A binder for this site has to cover a patch of aromatic and small nonpolar residues while also accommodating the charged side chains and exposed backbone around it. The patch lies on the strands and loops of a type I restriction enzyme HsdR N-terminal domain-containing protein from Bacteroidota. All structures and outcomes here come from computation, and none has been measured experimentally.

Target sequence: MQELNLPPYPFKLRKRPNGSTEILDPVRNKYIILTPEEWVRQHFVHYLIKDCGLAAGRVAIEFSIEVNRMARRCDAVYFDQYGAPILIVECKRPSVKITQDTFDQIARYNLTLNVPYLAVTNGLEHYYCTLDHENKKYNFLKSLPKLE

Starting design, an 87-residue minibinder: MSEEVIRNFEENLDDMDLPPRLKDLLVRLARESGGEPLLYGFAKGFDSGMDVDPVLERLRERKAAAGPEAQAIYDEFFAEVERLMAQ

Predicted starting complex, target first:
């Protein structure tokens, strides 16, 4: 798999009889089919837990939230100690360039969820912002603040 | 409530090692009154051995605002949680 701009972690990989490779997801305690996007997701979630201090017990992966009676699947969600979602993570495979226009589209898509933080990554570049649901806008952050 | 959201919620609970009765009650609450992010936060915290009292307080607030059908399910839920935590 492609080298990412994230720390190397001791991932566990296995081969399936059909020749596909799987990666262990320790948050969900199961093997997931390894795709370029899953490679990014697993790296970034490990980064959040190991290097940003997020509690693994408050991370949800591939979690759907209902907005306007429609499902919205988030790549990962982090919950505060009160059970409220506080960070949404959106992952893209490394070949997807995250331009200003692409980021704006992702941020606007997530403004409806009333969650205060967003991280967007393709494994090579990582972007963070606050989401202001009431004013329908977002503001870039240089790094993810300490989350409770 | 969208059946897609409920199915995803149930699938996420199935990734945990939750007692079957607790899982059933969580799905029934989500179906009856929504709040699946808060319910998931409880389930994840419970499964991970984290302090869930703050989440339980938020769930008690949701019960107080819920209709009678959801309140009945909440009564079962809180009783089951109390039973499990006493063991």
């Amino acid at each position: 798999m492609q080298e990412l701009n994230l720390p190397p972690y001791p991932f566990k990989l296995r081969k399936r009889p059909n020749g596909s490779t799987e990666i262990l997801d320790p948050v969900r305690n199961k093997y997931i089919i390894l795709t370029p996007e899953e490679w990014v997701r697993q790296h970034f979630v490990h980064y959040l837990i190991k290097d940003c201090g997020l509690a693994a017990g408050r991370v949800a992966i591939e979690f759907s939230i209902e907005v306007n009676r429609m499902a919205r699947r988030c790549d990962a969600v982090y919950f505060d100690q009160y059970g409220a979602p506080i960070l949404i993570v959106e992952c893209k495979r490394p070949s997807v360039k995250i331009t200003q226009d692409t980021f704006d589209q992702i941020a606007r898509y997530n403004l409806t969820l009333n969650v205060p933080y967003l991280a967007v990554t393709n494994g090579l570049e990582h972007y963070y912002c606050t989401l202001d649901h009431e004013n329908k806008k977002y503001n870039f952050l240089k790094s993810l603040p300490k989350l409770e | 409530m969208s059946e897609e959201v409920i199915r995803n919620f149930e699938e996420n609970l199935d990734d945990m090692d939750l007692p079957p009765r607790l899982k059933d009650l969580l799905v029934r609450l989500a179906r009856e009154s929504g709040g699946e992010p808060l319910l998931y936060g409880f389930a994840k915290g419970f499964d991970s051995g984290m302090d869930v009292d703050p989440v339980l307080e938020r769930l008690r607030e949701r019960k107080a605002a819920a209709g009678p059908e959801a309140q009945a399910i909440y009564d079962e839920f809180f009783a089951e949680v109390e039973r499990l935590m006493a063991q």

In the starting model, the binder's helix 1 runs past target E62, S64 and E66, and its D15 forms a salt bridge with target K30. Helix 3 covers target A60, F63 and F79, the loop residue M50 lies against target G57 and R58, and helix 4 meets target Y82. Each round edits the baseline, meaning the best design so far. Edits always refer to binder positions.

Round 1 combines V5L, K44M and R58Y. With this variant, binding is expected to fall sharply relative to the baseline. In the baseline, V5 on helix 1 touches target E66 and A71, K44 on helix 3 hydrogen-bonds to the backbone of target V27, and binder R58 on helix 4 grazes target Y82 and A84. Methionine cannot supply lysine's hydrogen bond, which may matter, but the variant cannot be placed reliably and no single edit can be blamed.

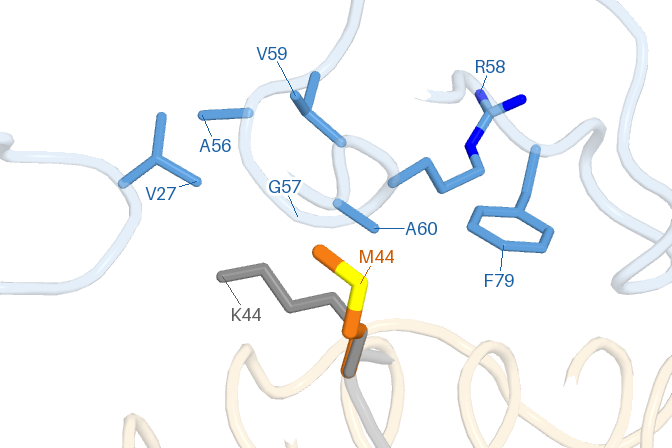
K44M, with the variant laid onto the earlier pose near target V27, A56 and G57; the old side chain is gray, the new one orange and the target's residues blue. Throughout, dashed lines are the polar contacts of just the one model drawn; some don't hold up in repeat predictions, and the text doesn't count them.

Round 2 makes E36N on helix 3. This variant is predicted to bind much more tightly than the baseline. The glutamate only skims target F63 through E66, whereas the shorter, neutral asparagine hydrogen-bonds to the backbone of target S64. The gain plausibly comes from that bond and from removing a negative charge near target E66. E36N joins the baseline.

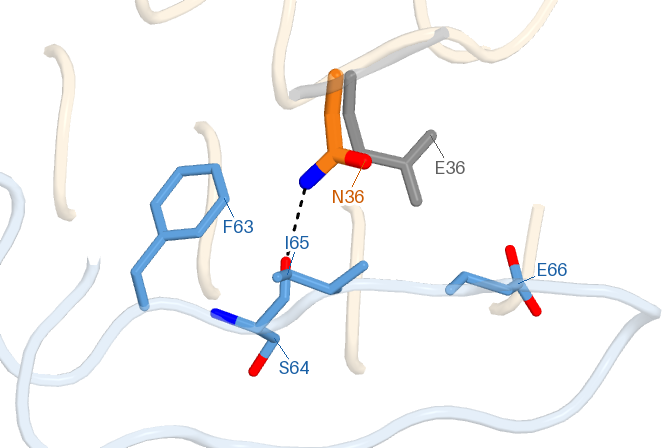
E36N beside target F63, S64, I65 and E66.

Round 3 brings V5L, N8R and S48N. Following these edits, the modelled complex shows severely impaired binding. Baseline N8, on helix 1, hydrogen-bonds to the backbone of target E62 and S64, with V5 lying alongside against target S64, E66 and A71. S48, on helix 3, is only loosely near target G57. Arginine may be too long to reproduce the asparagine's bonds, though with three edits and no dependable pose this remains a guess.

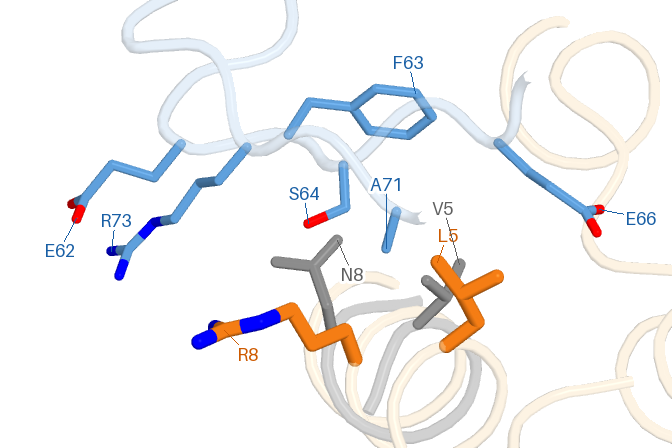
N8R and V5L near target E62, S64, E66 and A71.

Round 4 makes V55I on helix 4. Modelling suggests that the binder loses affinity. Valine rests against target Y82, and isoleucine keeps that contact and also reaches target G83. Elsewhere, however, binder M50 loses its contact with target R58. The extra methyl group may nudge the neighbouring loop out of place, so that a local addition comes at a net cost.

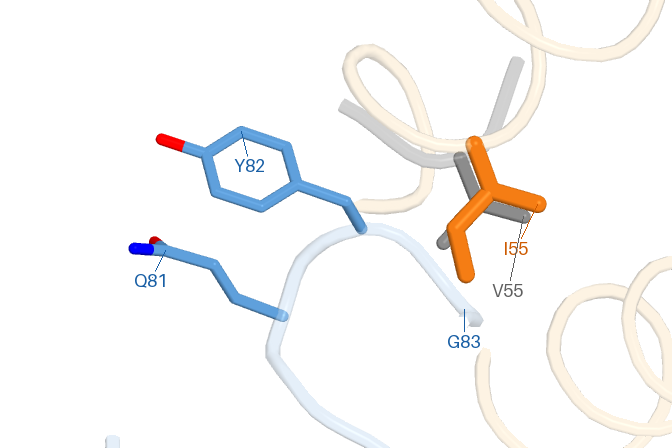
V55I beside target Q81, Y82 and G83.

Round 5 combines N8D, N12F and P54V. Binding is expected to drop far below the baseline. Aspartate has the shape of N8 but lacks its hydrogen-bond donor, and it brings a negative charge near target E62. N12F adds a large ring where helix 1 only brushes target I61 through F63, and P54V replaces a helix 4 proline that rests on target Y82. The variant has no trustworthy pose from which to separate these effects.

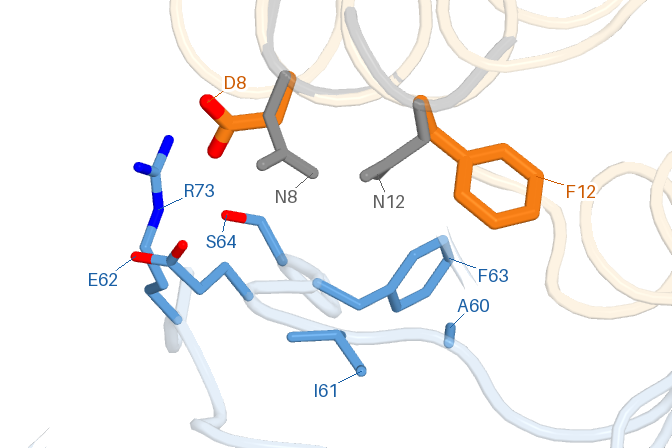
N8D and N12F, with the variant laid onto the earlier pose near target I61, E62, F63 and S64.

Round 6 tests N8G, D15N and V55P. The variant is predicted to bind much less tightly than the baseline. Glycine gives up the bonds from N8 to the backbone of target E62 and S64. N15, on helix 1, still touches target R28, but offers target K30 a neutral hydrogen bond in place of the salt bridge. P55 stays against target Y82. New contacts appear, including a backbone hydrogen bond from binder V5 to target S64 and a salt bridge from binder E11 to target R73, yet they evidently do not compensate. Glycine and proline may also destabilize their helices.

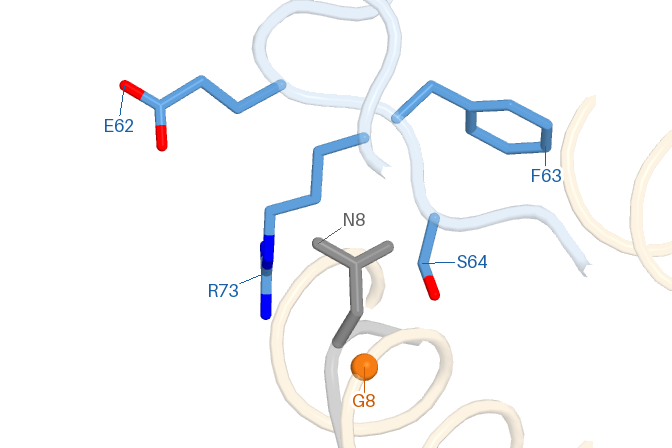
N8G near target E62, F63, S64 and R73.

Round 7 makes S48A on helix 3. After this edit, the computed complex shows weaker binding. Serine and alanine both make only glancing contact with target G57, so the contacts do not explain the loss.

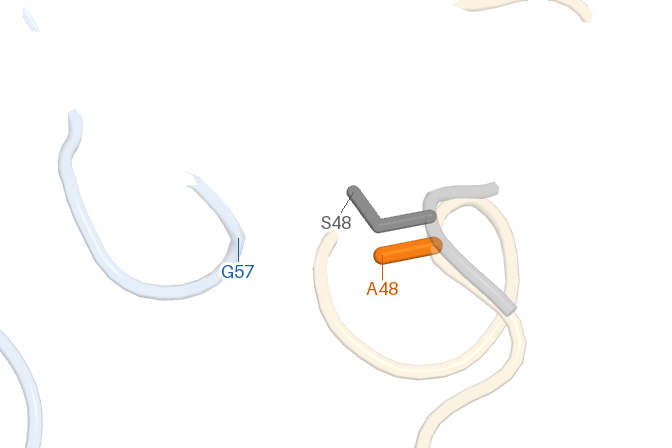
S48A near target G57.

Round 8 makes Y40K, also on helix 3. Modelling suggests a large loss of affinity, and the variant finds no reliable position on the target. The tyrosine lies against target A60, F63 and F79, in the middle of the nonpolar patch. Lysine removes a broad aromatic surface and puts a charge where it would be costly to bury. Since this is the only edit, the loss can be assigned to position 40.

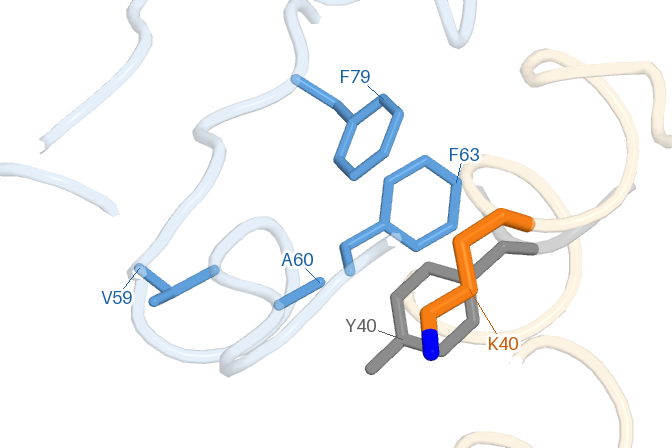
Y40K among target V59, A60, F63 and F79.

Round 9 combines D15N, N36Q and M50Q. Binding is expected to decrease steeply from the baseline. N15 keeps contact with target R28 but no longer engages target K30. Q36 preserves the hydrogen bond to the backbone of target S64, while Q50 makes no lasting contact where methionine lay against target G57 and R58. Binder P37 also comes away from target P85. The lost salt bridge and loop contacts are the likelier causes, although the longer side chain at 36 may contribute.

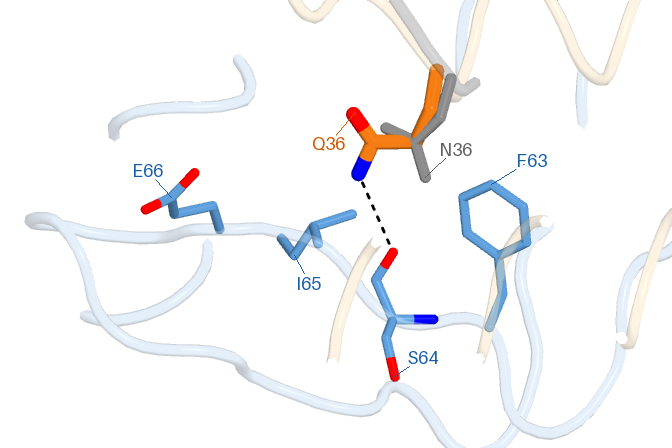
N36Q beside target F63, S64, I65 and E66.

Round 10 tests N8H, N12R and R58G. This variant is predicted to bind far more weakly than the baseline. Histidine puts a rigid ring in place of the amide that bonds to target E62 and S64, and arginine adds length and charge near target I61 through F63. Glycine removes the slight contact of binder R58 with target Y82 and may loosen helix 4. The pose is too uncertain to show which change matters most.

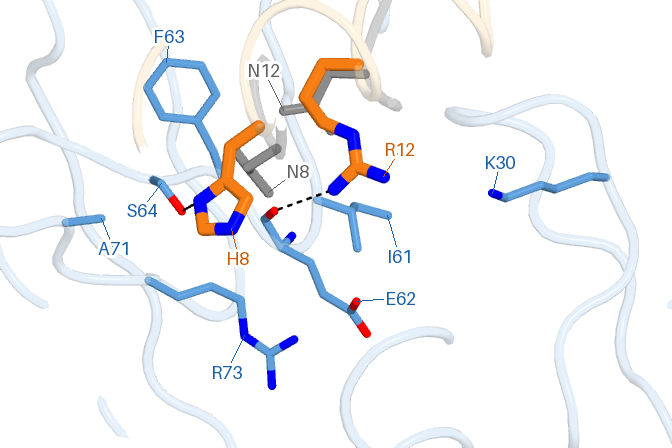
N12R and N8H near target I61, E62, F63 and S64.

Round 11 makes V55F. Following the edit, the modelled complex shows impaired binding. Phenylalanine loses valine's contact with target Y82 and merely grazes target Q81. Binder N8 gains a hydrogen bond to target S64, but binder L38 leaves target G83, and M50 leaves target G57 and R58. As with isoleucine, a larger residue at 55 disturbs M50, which suggests that there is little spare room here.

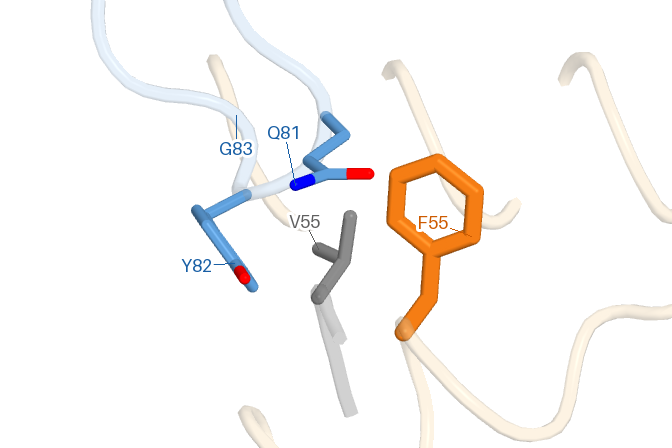
V55F beside target Q81, Y82 and G83.

Round 12 brings P37Q, M50A and P54A. Modelling suggests that affinity declines. On helix 3, glutamine retains the proline's contacts with target F63, F79 and P85 but loses target I65, while binder N36 gains contact with target F63. A50 no longer holds target G57 and R58, and A54 gives up target Y82 for a faint contact with target Q81. Reduced nonpolar contact at all three positions could account for the result.

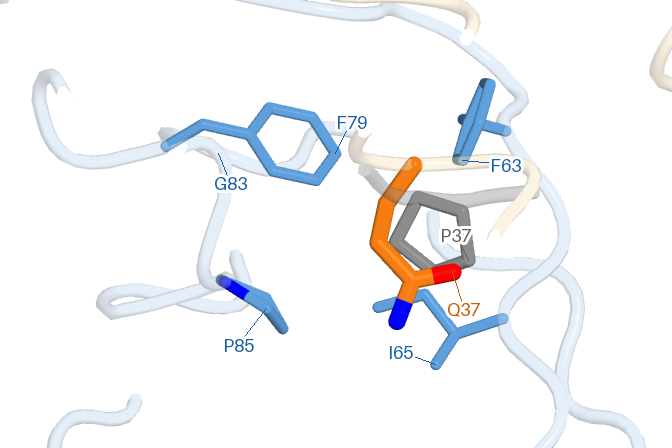
P37Q among target F63, I65, F79 and P85.

Round 13 combines P37D, M50Q and V55I. With these edits, binding is expected to decrease relative to the baseline. Aspartate keeps contact with target P85 but loses F63, I65 and F79, as might be expected of a charge beside nonpolar groups. Q50 only skims target R58 and Q81, I55 again touches target Y82 and G83, and binder D15 sits less closely against target K30. V55I is unfavourable by itself, so the share of the other edits is unclear.

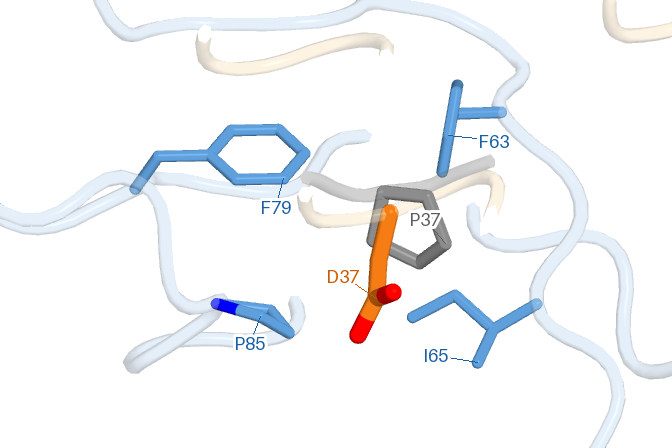
P37D among target F63, I65, F79 and P85.

Round 14 makes M50D in the binder's loop. The variant is predicted to bind much less tightly than the baseline. An acid might seem a natural partner for target R58, but no salt bridge forms and the aspartate has no persistent contact at all. Methionine probably suits this spot because its long, nonpolar chain can lie across target G57 and R58. The alanine and glutamine variants also lose that fit.

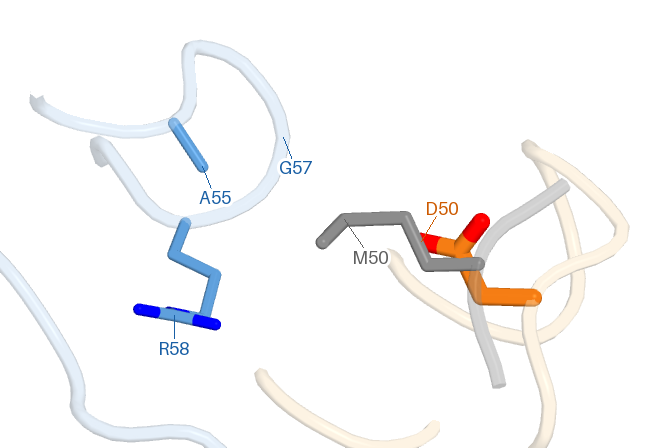
M50D near target A55, G57 and R58.

Round 15 makes N8T. After this edit, the computed complex shows greatly impaired binding and no dependable pose. Threonine is polar, but it is shorter, branched and without an amide, so it probably cannot bridge the backbone of target E62 and S64. This round isolates position 8 and makes it a plausible contributor to the earlier losses in which N8 is replaced.

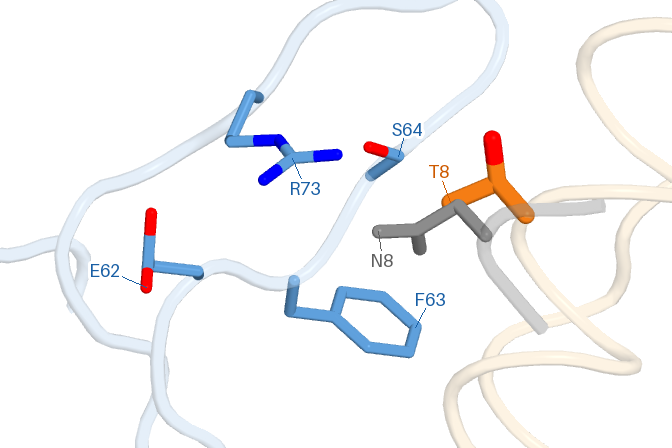
N8T near target E62, F63, S64 and R73.

Round 16 combines P37A, G41A and K44R, all on helix 3. Modelling suggests a large gain in affinity. A37 keeps target F63 but gives up I65, F79 and P85. Where glycine made no steady contact, the methyl group of A41 meets target F79 and G83. R44 stays against target G57 and trades lysine's bond to the backbone of target V27 for bonds to the backbone of target A56 and V59, a task suited to the several donors of a guanidinium group. The two alanines may also steady the helix. No edit can be credited alone, and all three join the baseline.

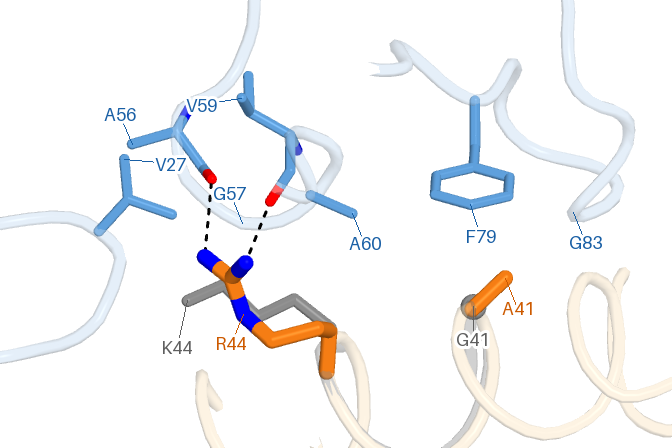
K44R and G41A near target V27, A56, G57, V59, F79 and G83.

Round 17 tests N8D, D15R and R44Y. Binding is expected to fall far below the new baseline. D8 lacks the amide donor used along target E62 and S64, R15 turns a salt-bridge partner into a like charge facing target R28 and K30, and Y44 removes the guanidinium that bonds to target A56 and V59. Any of these could be damaging, and the variant cannot be positioned with confidence.

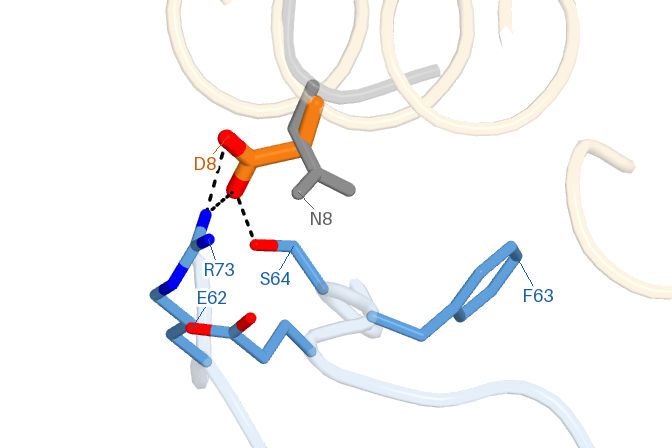
N8D near target E62, F63, S64 and R73.

The best design overall is the one from round 16, carrying E36N, P37A, G41A and K44R. It is predicted to bind far better than the starting design, with a confidently modelled interface. In that model, the unedited binder N12 also lies against target F63, and binder R58 hydrogen-bonds to the backbone of target Y82.

Final design: MSEEVIRNFEENLDDMDLPPRLKDLLVRLARESGGNALLYAFARGFDSGMDVDPVLERLRERKAAAGPEAQAIYDEFFAEVERLMAQ

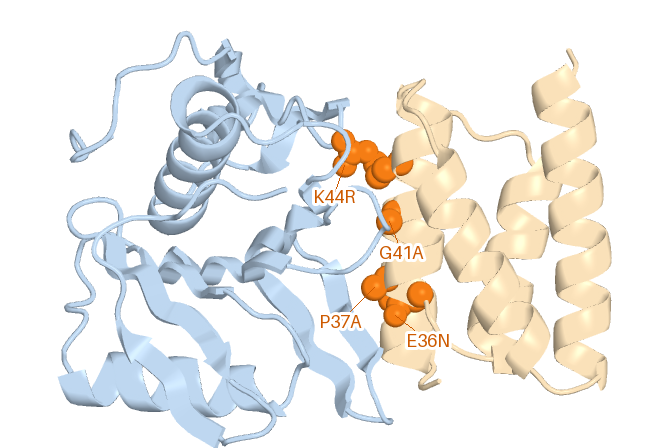
The whole final complex, with the target pale blue, the binder pale orange and the side chains that differ from the start as orange spheres.

For this target, the predictions favor short, neutral amides along the exposed backbone of E62 and S64, supplied by binder N8 and N36. They favor the aromatic Y40 over target A60, F63 and F79, methionine at 50 across target G57 and R58, and a compact valine at 55 against target Y82. Each of these choices is supported by a single-edit round, as is serine at 48, though for no evident reason.

On evidence from combined edits only, the predictions also favor alanines at 37 and 41 beside the nonpolar patch, arginine at 44 reaching the backbone of target A56 and V59, and keeping D15 opposite target K30. They argue against replacing N8, putting lysine at 40 or aspartate at 50, and enlarging the side chain at 55.